Designing a minibinder against a glutathione S-transferase N-terminal domain-containing protein

The target is a glutathione S-transferase N-terminal domain-containing protein from Sphingomonadaceae.

Target sequence: MNMSEFRPVLYLKASCPFCLKVAAFLCEADLLDGCDMREFWPGDEREQPIRAELAAHLETVTLPAMQYAPDAYMTESDAIIQHFAEQSGIDPDALPFFQYVVSGPMRRMREQFMEIRRLSQEAVPVA

Starting binder sequence: SEEEEIERKAKEIFEKNKDKSYEEIHEIFFGLLLYAMFGGFPSGIGEVRRVMKIYKIVMELKQ

Folding the sequences together gives this model.
């Protein structure tokens, strides 16, 4: 395992619940200190440089994102978490705070979003 | 000194909430994380790190 040869760079957007999920997981797992962090608020001066860097390596720029090797980037919060779980041997299901987050409030927010989207589509009048 | 402030805050939170369930404690800390990410701090991730350090101490004290 070659984890010690490259220090991952995490790209996080403030106000993003998926970025919160990643940050909280890494803190609970004691993995965040092994990463370099690049954070921006929507609209602040850090956003455009970060998005430009990511656009050079990703077909679609979304946050959270991670550089996990010199020329390798990934997105999707759950994929990032799985990457660290596989590399470190930490089981996310064994982390009580992370399990609270994913089985409760984050699950409820996702379900509420999908229901709102569904109701909005059903409410559109059929001519 | 930062560690001392974190330990002091953790003890304050633990004492205020020592009769609450694990789920109630998790709800409190999730709320603090939302505040860290949406509260306009210079580093939202820095606040998340601070909150999670406090959380770990509170959970150690509760055990």
């Amino acid at each position: 395992m070659n984890m010690s040869e490259f220090r991952p760079v995490l790209y996080l957007k403030a106000s993003c619940p998926f970025c919160l999920k990643v940050a909280a997981f890494l803190c609970e797992a004691d993995l965040l200190d092994g990463c370099d962090m690049r954070e921006f608020w929507p609209g602040d001066e850090r956003e455009q440089p970060i998005r430009a860097e990511l656009a050079a390596h990703l077909e679609t720029v979304t946050l959270p994102a991670m550089q996990y090797a010199p020329d390798a980037y990934m997105t999707e919060s759950d994929a990032i978490i799985q990457h660290f779980a596989e590399q470190s041997g930490i089981d996310p299901d064994a982390l009580p705070f992370f399990q609270y987050v994913v089985s409760g409030p984050m699950r409820r927010m996702r379900e509420q979003f999908m229901e709102i989207r569904r109701l909005s589509q059903e409410a559109v009048p059929v001519a | 000194s930062e560690e001392e402030e974190i330990e002091r805050k953790a003890k304050e939170i633990f004492e205020k909430n020592k009769d609450k369930s694990y789920e109630e404690i998790h709800e409190i800390f999730f709320g603090l994380l939302l505040y860290a990410m949406f509260g306009g701090f210079p580093s939202g991730i820095g606040e998340v790190r601070r909150v999670m350090k406090i959380y770990k101490i509170v959970m150690e004290l509760k055990q």

All structures and binding outcomes described here are computational predictions, not measurements.

The first variant, Ile45→Val + Glu60→Leu, is predicted to boost binding. Both swaps lie in the binder's helix 3. Val45 keeps what isoleucine had, resting against the target's Leu12, Met37 and Glu39 and hydrogen bonding to Glu39 through its backbone. Position 60 makes no lasting contact before or after. In helix 2, binder Phe30 gains target Met106 and Met109, and binder Leu34 also reaches Met109. A small adjustment in fit may explain the gain, but neither swap can be credited alone. This variant becomes the current lead.

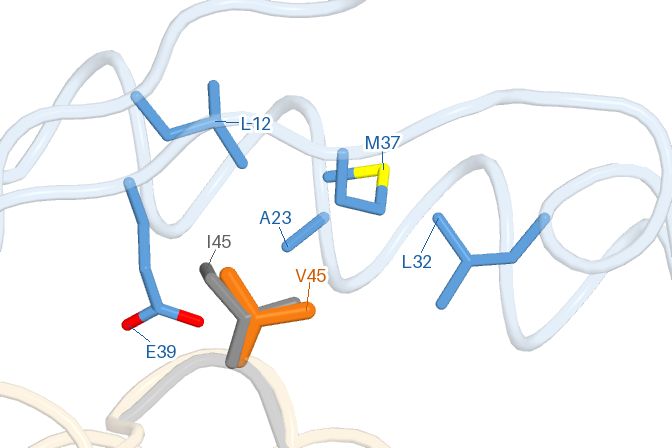
Ile45→Val is shown with target Leu12, Met37 and Glu39, with the old side chain gray, the new one orange and target residues blue. In every panel, a dashed line is a polar contact in that particular model; some don't hold up in repeat predictions, and the text doesn't count them.

With His26→Val, predicted binding is weaker than that of the current lead. This helix 2 position lies against the target's Phe97 and Tyr100 with either side chain, though binder Phe30 loses target Met109. Valine is short, branches close to the backbone and is a modest helix former, so it may cover the two rings less well. His26 stays.

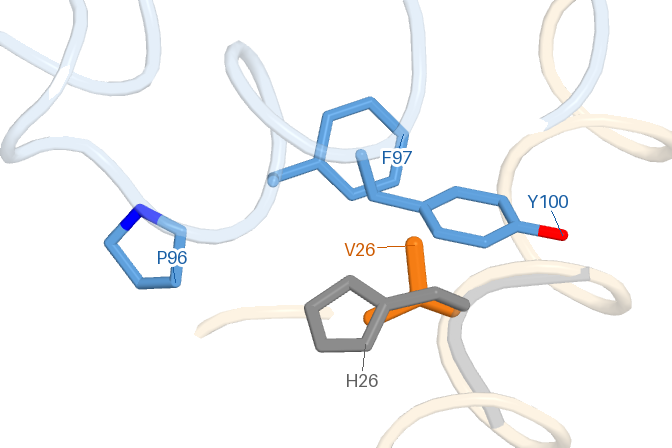
His26→Val is shown beside target Pro96, Phe97 and Tyr100.

Gly40→Leu + Ser43→Lys, in the loop between helices 2 and 3, leaves predicted binding essentially unchanged. Gly40 grazes target Trp41 and Ser43 hydrogen bonds to target Glu39, whereas neither replacement holds a contact. Binder Gly44 also loses its backbone bond to Glu39, and binder Phe30 loses target Met109. New contacts from binder Phe38 to target Cys16 and binder Pro42 to target Trp41 may offset these losses. Neither swap is kept.

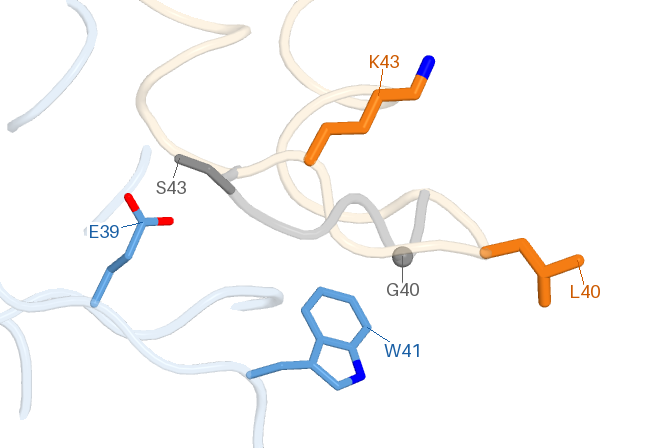
Gly40→Leu + Ser43→Lys is shown with target Glu39 and Trp41.

Leu34→Glu + Met37→Gln, in the binder's helix 2, is predicted to be harmless, though no improvement. Position 34 gives up target Met109 and only brushes Leu20. Binder Met37 touches target Cys19 and Leu20 and shares a backbone hydrogen bond with Ser15, while Gln37 touches Ser15 and Leu20 and bonds to the backbone of Cys16. Glutamine is about as long as methionine, and the target loop offers its polar tip a partner, which may explain the tolerance. The current lead stands.

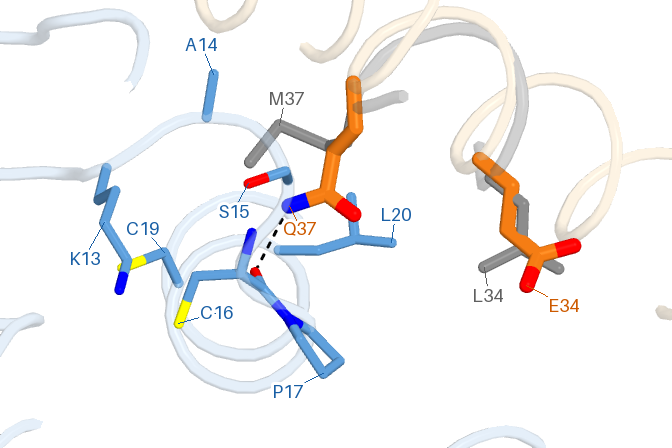
Leu34→Glu + Met37→Gln is shown near target Ser15, Cys16, Cys19 and Leu20.

With His26→Met + Gly46→Leu, predicted affinity increases. Met26 meets the same target residues as histidine, Phe97 and Tyr100, and its flexible, sulfur-containing chain may mould better to their rings. In helix 3, Gly46 skims target Glu39 and Leu46 has no consistent partner, but replacing glycine often steadies a helix. The contacts do not reveal which effect matters. Both swaps enter the current lead.

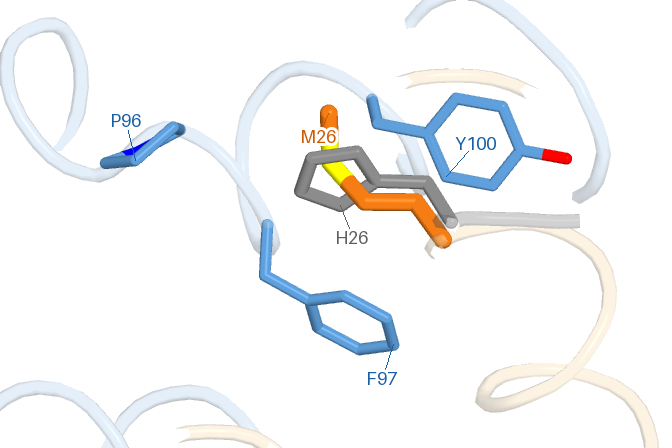
His26→Met is shown beside target Pro96, Phe97 and Tyr100.

Leu34→Phe + Gly40→Arg is predicted to diminish binding. Before and after, position 34 only grazes target Leu20 and position 40 only grazes target Trp41, so the added bulk finds little to hold. Binder Phe30 gains Leu20, but the binder's loop loses hydrogen bonds from the Pro42 backbone to target Arg46 and from Ser43 to target Glu39. A disturbed loop is a possible cause, although the Ser43 bond was lost earlier without net cost. The pair is dropped.

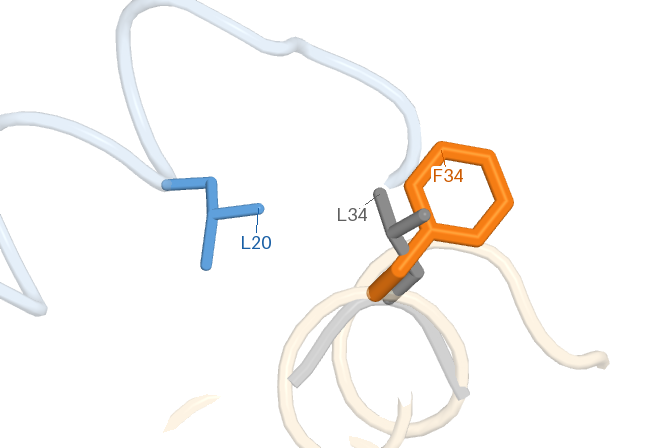
Leu34→Phe is shown with target Leu20.

Val48→Trp, in helix 3, is predicted to be helpful. Valine reaches only the target's Ala23, whereas tryptophan spreads across Ala14, Cys19, Leu20 and Ala23. Small target side chains such as these can leave room for a broad ring, and tryptophan probably fills space that valine left empty. The surroundings adjust: binder Met37 trades target Cys19 for Pro17, and binder Phe30 gains target Tyr100. As the only swap, Trp48 earns the credit, and it joins the current lead.

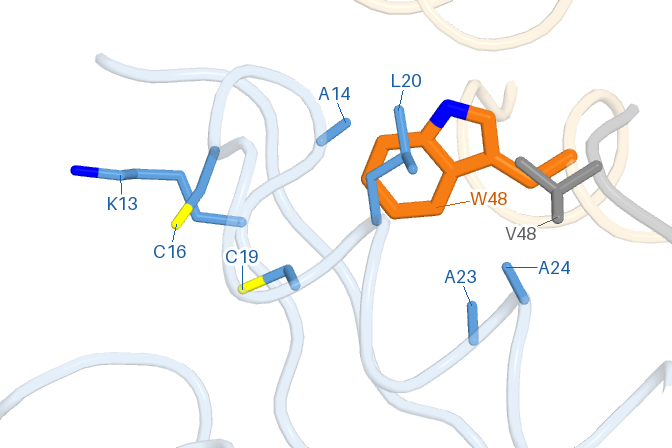
Val48→Trp is shown among target Ala14, Cys19, Leu20 and Ala23.

For Leu33→Trp + Leu46→Ala, predicted binding is much weaker. Leu33, in helix 2, sits against target Leu20 and Phe97, and tryptophan adds Ala23, Ala24 and Cys27. However, the binder shifts on the target, and its Glu23, Phe29 and Met37 lose target Tyr100, Phe97 and Ser15, respectively. Another tryptophan near Trp48 may be more than this surface can accommodate. Ala46 also gives up leucine's faint contact with target Met37 and Glu39, so the cause is not isolated. Both swaps are discarded.

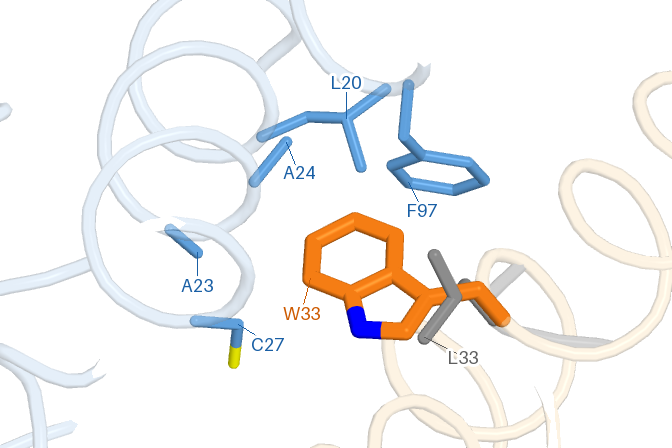
Leu33→Trp is shown with target Leu20, Ala23, Ala24, Cys27 and Phe97, with the old binder overlaid on the new pose.

Ser43→Asp + Trp48→Phe reduces predicted binding. Serine's hydrogen bond to target Glu39 gives way to a negative charge close to that glutamate, although Asp43 also forms a salt bridge with target Arg46. Phe48 keeps target Leu20 and Ala23 but exchanges Ala14 and Cys19 for Ala24 and Cys27, and binder Leu33 loses Leu20. Charge repulsion, the smaller ring or both could be responsible. The current lead keeps Ser43 and Trp48.

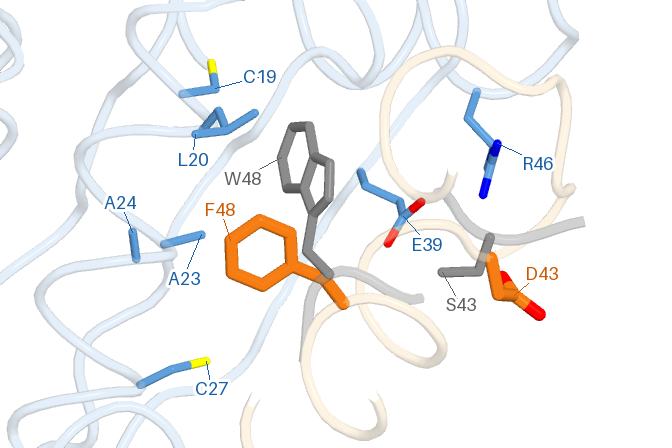
Ser43→Asp + Trp48→Phe is shown with target Leu20, Ala23, Ala24, Cys27, Glu39 and Arg46.

With Leu33→Phe + Gly44→Met, predicted binding is stronger. Phe33 retains target Leu20 and Phe97 and adds Ala23, Ala24 and Cys27, reaching the same patch as tryptophan did without a comparable shift of the binder. At the start of helix 3, Met44 preserves the backbone hydrogen bond to target Glu39 and lays a side chain along Leu12, Lys13, Ala14 and Glu39, where glycine had none to offer. Each swap plausibly buries more nonpolar surface, and together they make the new current lead.

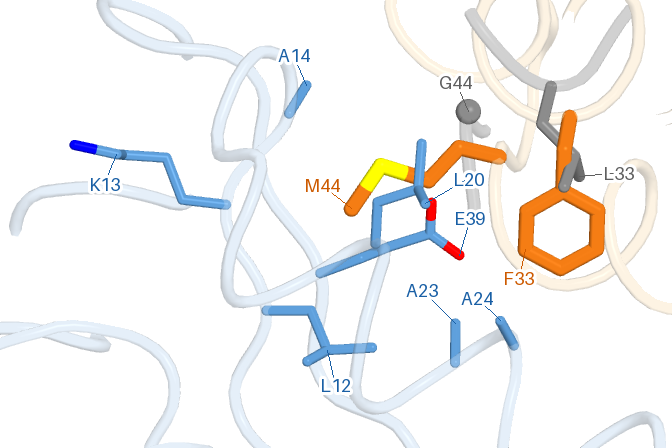
Leu33→Phe + Gly44→Met is shown with target Leu12, Lys13, Ala14, Leu20, Ala23, Ala24 and Glu39.

Glu27→Val + Phe29→Tyr, both in helix 2, is predicted to be very harmful. Val27 settles against target Tyr100, which glutamate only skimmed, and position 29 remains at the fringe of target Phe97. Binder Glu23 loses Tyr100 and binder Phe30 trades target Met109 for it, while backbone hydrogen bonds form to target Ser15 and Trp41. These modest changes do not explain so large a drop. Valine's weaker helix preference or a poorly accommodated tyrosine hydroxyl might contribute. Neither swap is carried forward.

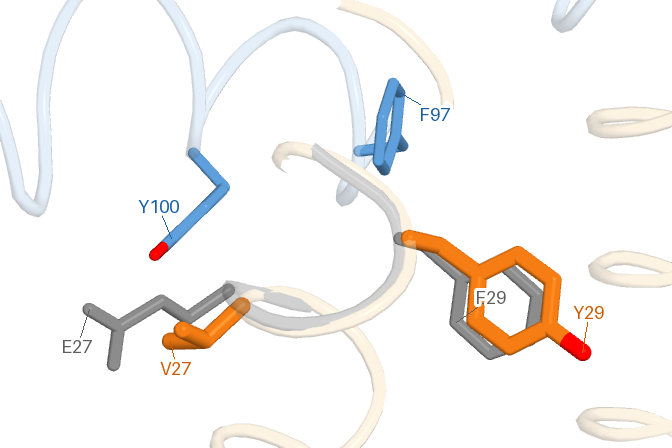
Glu27→Val + Phe29→Tyr is shown beside target Phe97 and Tyr100.

With Phe33→Ala + Trp48→Phe, predicted affinity decreases. Alanine abandons most of the patch under Phe33, keeping only a light touch on target Leu20 and Phe97. Phe48 leaves Leu20 and lies against target Ala23, Ala24 and Cys27, so it may partly fill the vacancy. Shrinking both side chains probably still leaves this target helix less well covered. The current lead is retained.

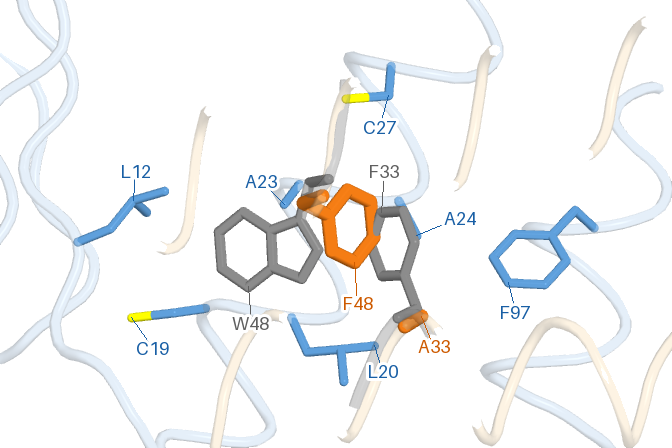
Phe33→Ala + Trp48→Phe is shown among target Leu20, Ala23, Ala24, Cys27 and Phe97.

Glu23→Asn + Phe38→Ala, at opposite ends of helix 2, leaves predicted binding about the same. Asn23 has only a slight hold on target Tyr100, which glutamate lay against. Ala38 loses phenylalanine's contact with target Ser15 and merely brushes Trp41. Binder Met26 gains target Pro96, and binder Phe30 again trades target Met109 for Tyr100. That a whole ring can go without net cost suggests that position 38 is peripheral. The swaps are not adopted.

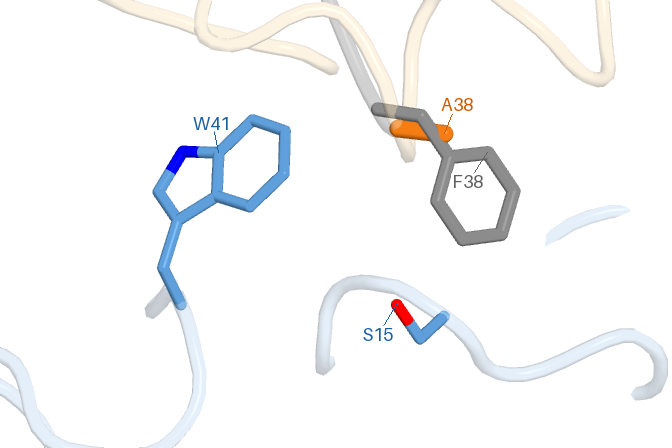
Phe38→Ala is shown with target Ser15 and Trp41.

Met37→Leu + Met44→Val is predicted to be harmful. Binder Leu37 keeps target Ser15, Cys16 and Leu20 but no longer reaches Ala14. Val44 keeps Ala14 and the backbone bond to target Glu39 and picks up Trp41, yet its side chain loses Leu12, Lys13 and Glu39. Shorter, branched residues seem less able to follow this strand and loop of the target, though their separate costs are unknown. Both methionines stay.

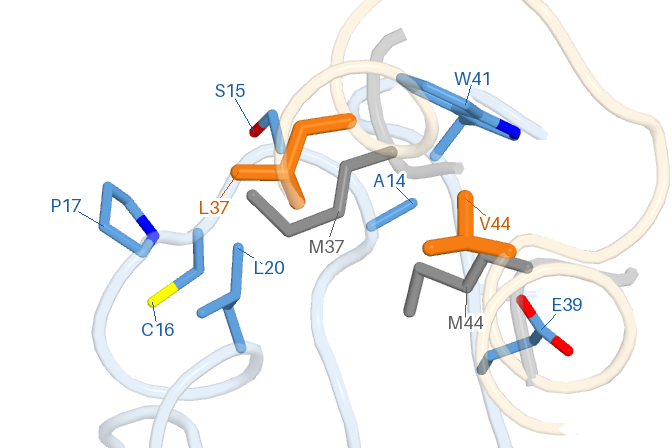
Met37→Leu + Met44→Val is shown with target Ala14, Ser15, Cys16, Leu20, Glu39 and Trp41.

For Phe30→Tyr + Ala36→Gln, in helix 2, predicted binding is reduced. Phe30 nestles among the target's Leu20, Phe97, Val101, Pro105 and Met109. Tyrosine loses Leu20 and Met109 and gains Tyr100, perhaps because its hydroxyl is costly to bury among nonpolar residues. Position 36 only grazes target Trp41 either way, which makes Tyr30 the likelier cause without clearing Gln36. The current lead is unaltered.

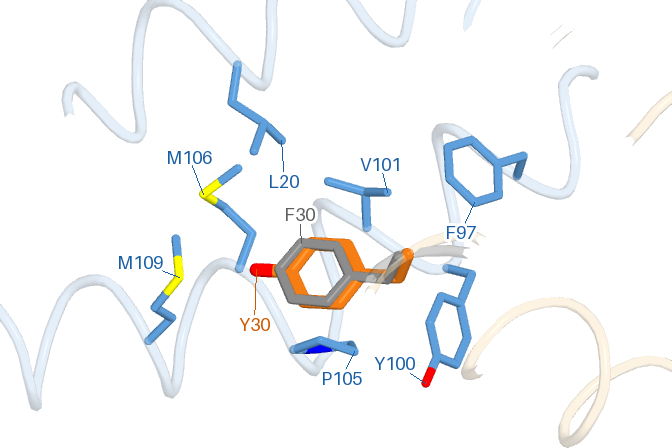
Phe30→Tyr is shown among target Leu20, Phe97, Tyr100, Val101, Pro105 and Met109.

Phe33→Ala + Met44→Phe is predicted to diminish binding sharply. Ala33 holds none of the target residues its ring covered: Leu20, Ala23, Ala24, Cys27 and Phe97. Binder Met37 also loses target Ser15 and Cys16. Phe44 keeps methionine's partners and the backbone bond to target Glu39, so the contacts point toward a gap at position 33. The variant is set aside.

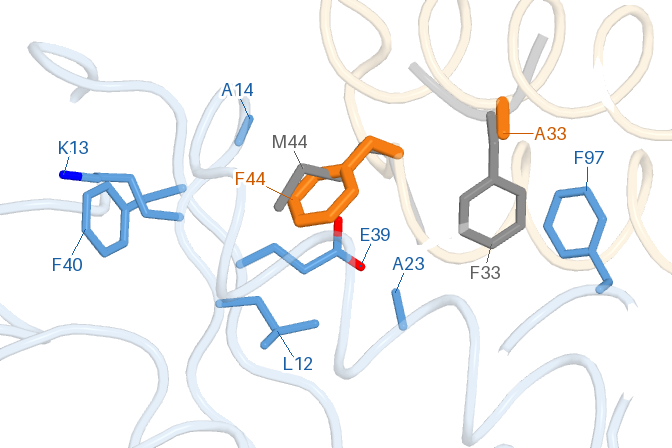
Phe33→Ala + Met44→Phe is shown with target Leu12, Lys13, Ala14, Ala23, Glu39 and Phe97.

Met44→Phe alone is predicted to be harmless, with no clear gain. The ring keeps target Leu12, Lys13, Ala14 and Glu39 and adds Phe40 and Trp41, and the backbone bond survives. Possibly offsetting this, binder Phe33 loses target Cys27 and Phe97, and binder Val45 loses target Leu32. Met44 stays. Because the preceding variant differs from this one only by Phe33→Ala, its large loss can be assigned to that swap, at least when Phe44 is present.

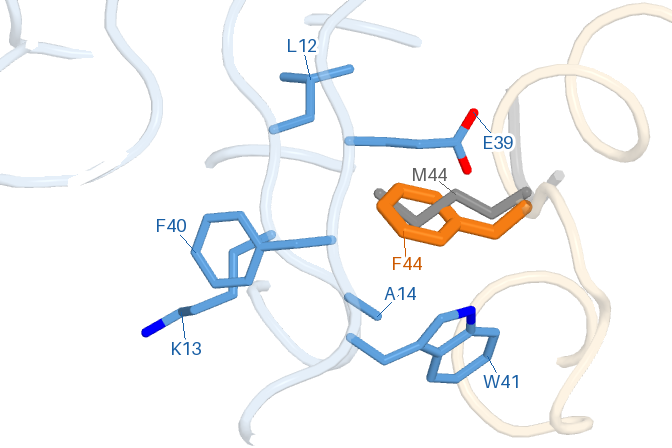
Met44→Phe is shown with target Leu12, Lys13, Ala14, Glu39, Phe40 and Trp41.

The best design overall carries His26→Met + Leu33→Phe + Gly44→Met + Ile45→Val + Gly46→Leu + Val48→Trp + Glu60→Leu. Its predicted binding is far stronger than that of the starting binder, and its interface is modelled with confidence.

Final binder sequence: SEEEEIERKAKEIFEKNKDKSYEEIMEIFFGLFLYAMFGGFPSMVLEWRRVMKIYKIVMLLKQ

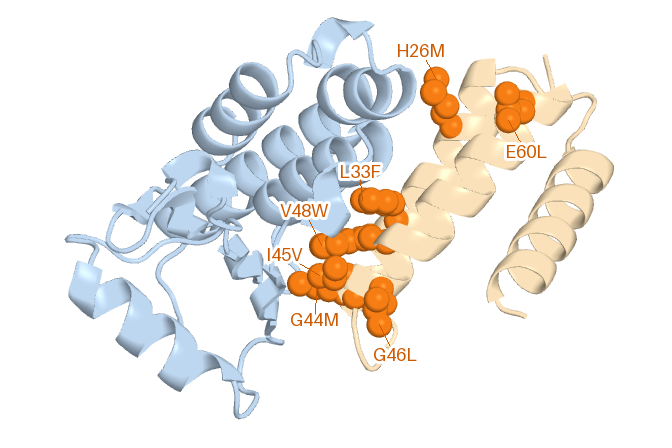
The whole final complex is shown with the target pale blue, the binder pale orange and the side chains that differ from the start as orange spheres.

Against this target, the predictions favor an aromatic core of well-matched size, covering the target's helical surface from Leu20 to Cys27 and the neighbouring patch around Phe97. The clearest evidence supports tryptophan over valine at binder position 48 and phenylalanine over alanine at 33. Binder Phe30 extends this core toward target Val101, Pro105 and Met109.

Around the core, the predictions favor side chains with reach. Methionine suits binder position 26, against target Phe97 and Tyr100. Methionine or phenylalanine suits position 44, along target Leu12 to Ala14, and methionine suits position 37, by the target's Ser15 loop, where glutamine also appears tolerable. Binder Val45, Met52 and Tyr55 add further packing. At the rim, binder Ser43 and the backbone of Met44 hydrogen bond to target Glu39, while binder Arg49 and Lys56 form salt bridges with target Asp33 and Asp30. Positions 49, 52, 55 and 56 are never varied, so their importance is untested.

The predictions disfavor valine at binder position 26 and a small side chain at 33 or 48. Paired swaps, which are harder to interpret, also warn against tryptophan at 33, phenylalanine at 48, tyrosine at 30, an acid at 43 beside target Glu39, shorter branched residues at 37 and 44, Phe34 with Arg40, and especially Val27 with Tyr29. Added bulk appears to improve predicted binding where the target has room for it and the neighbouring side chains can keep their fit.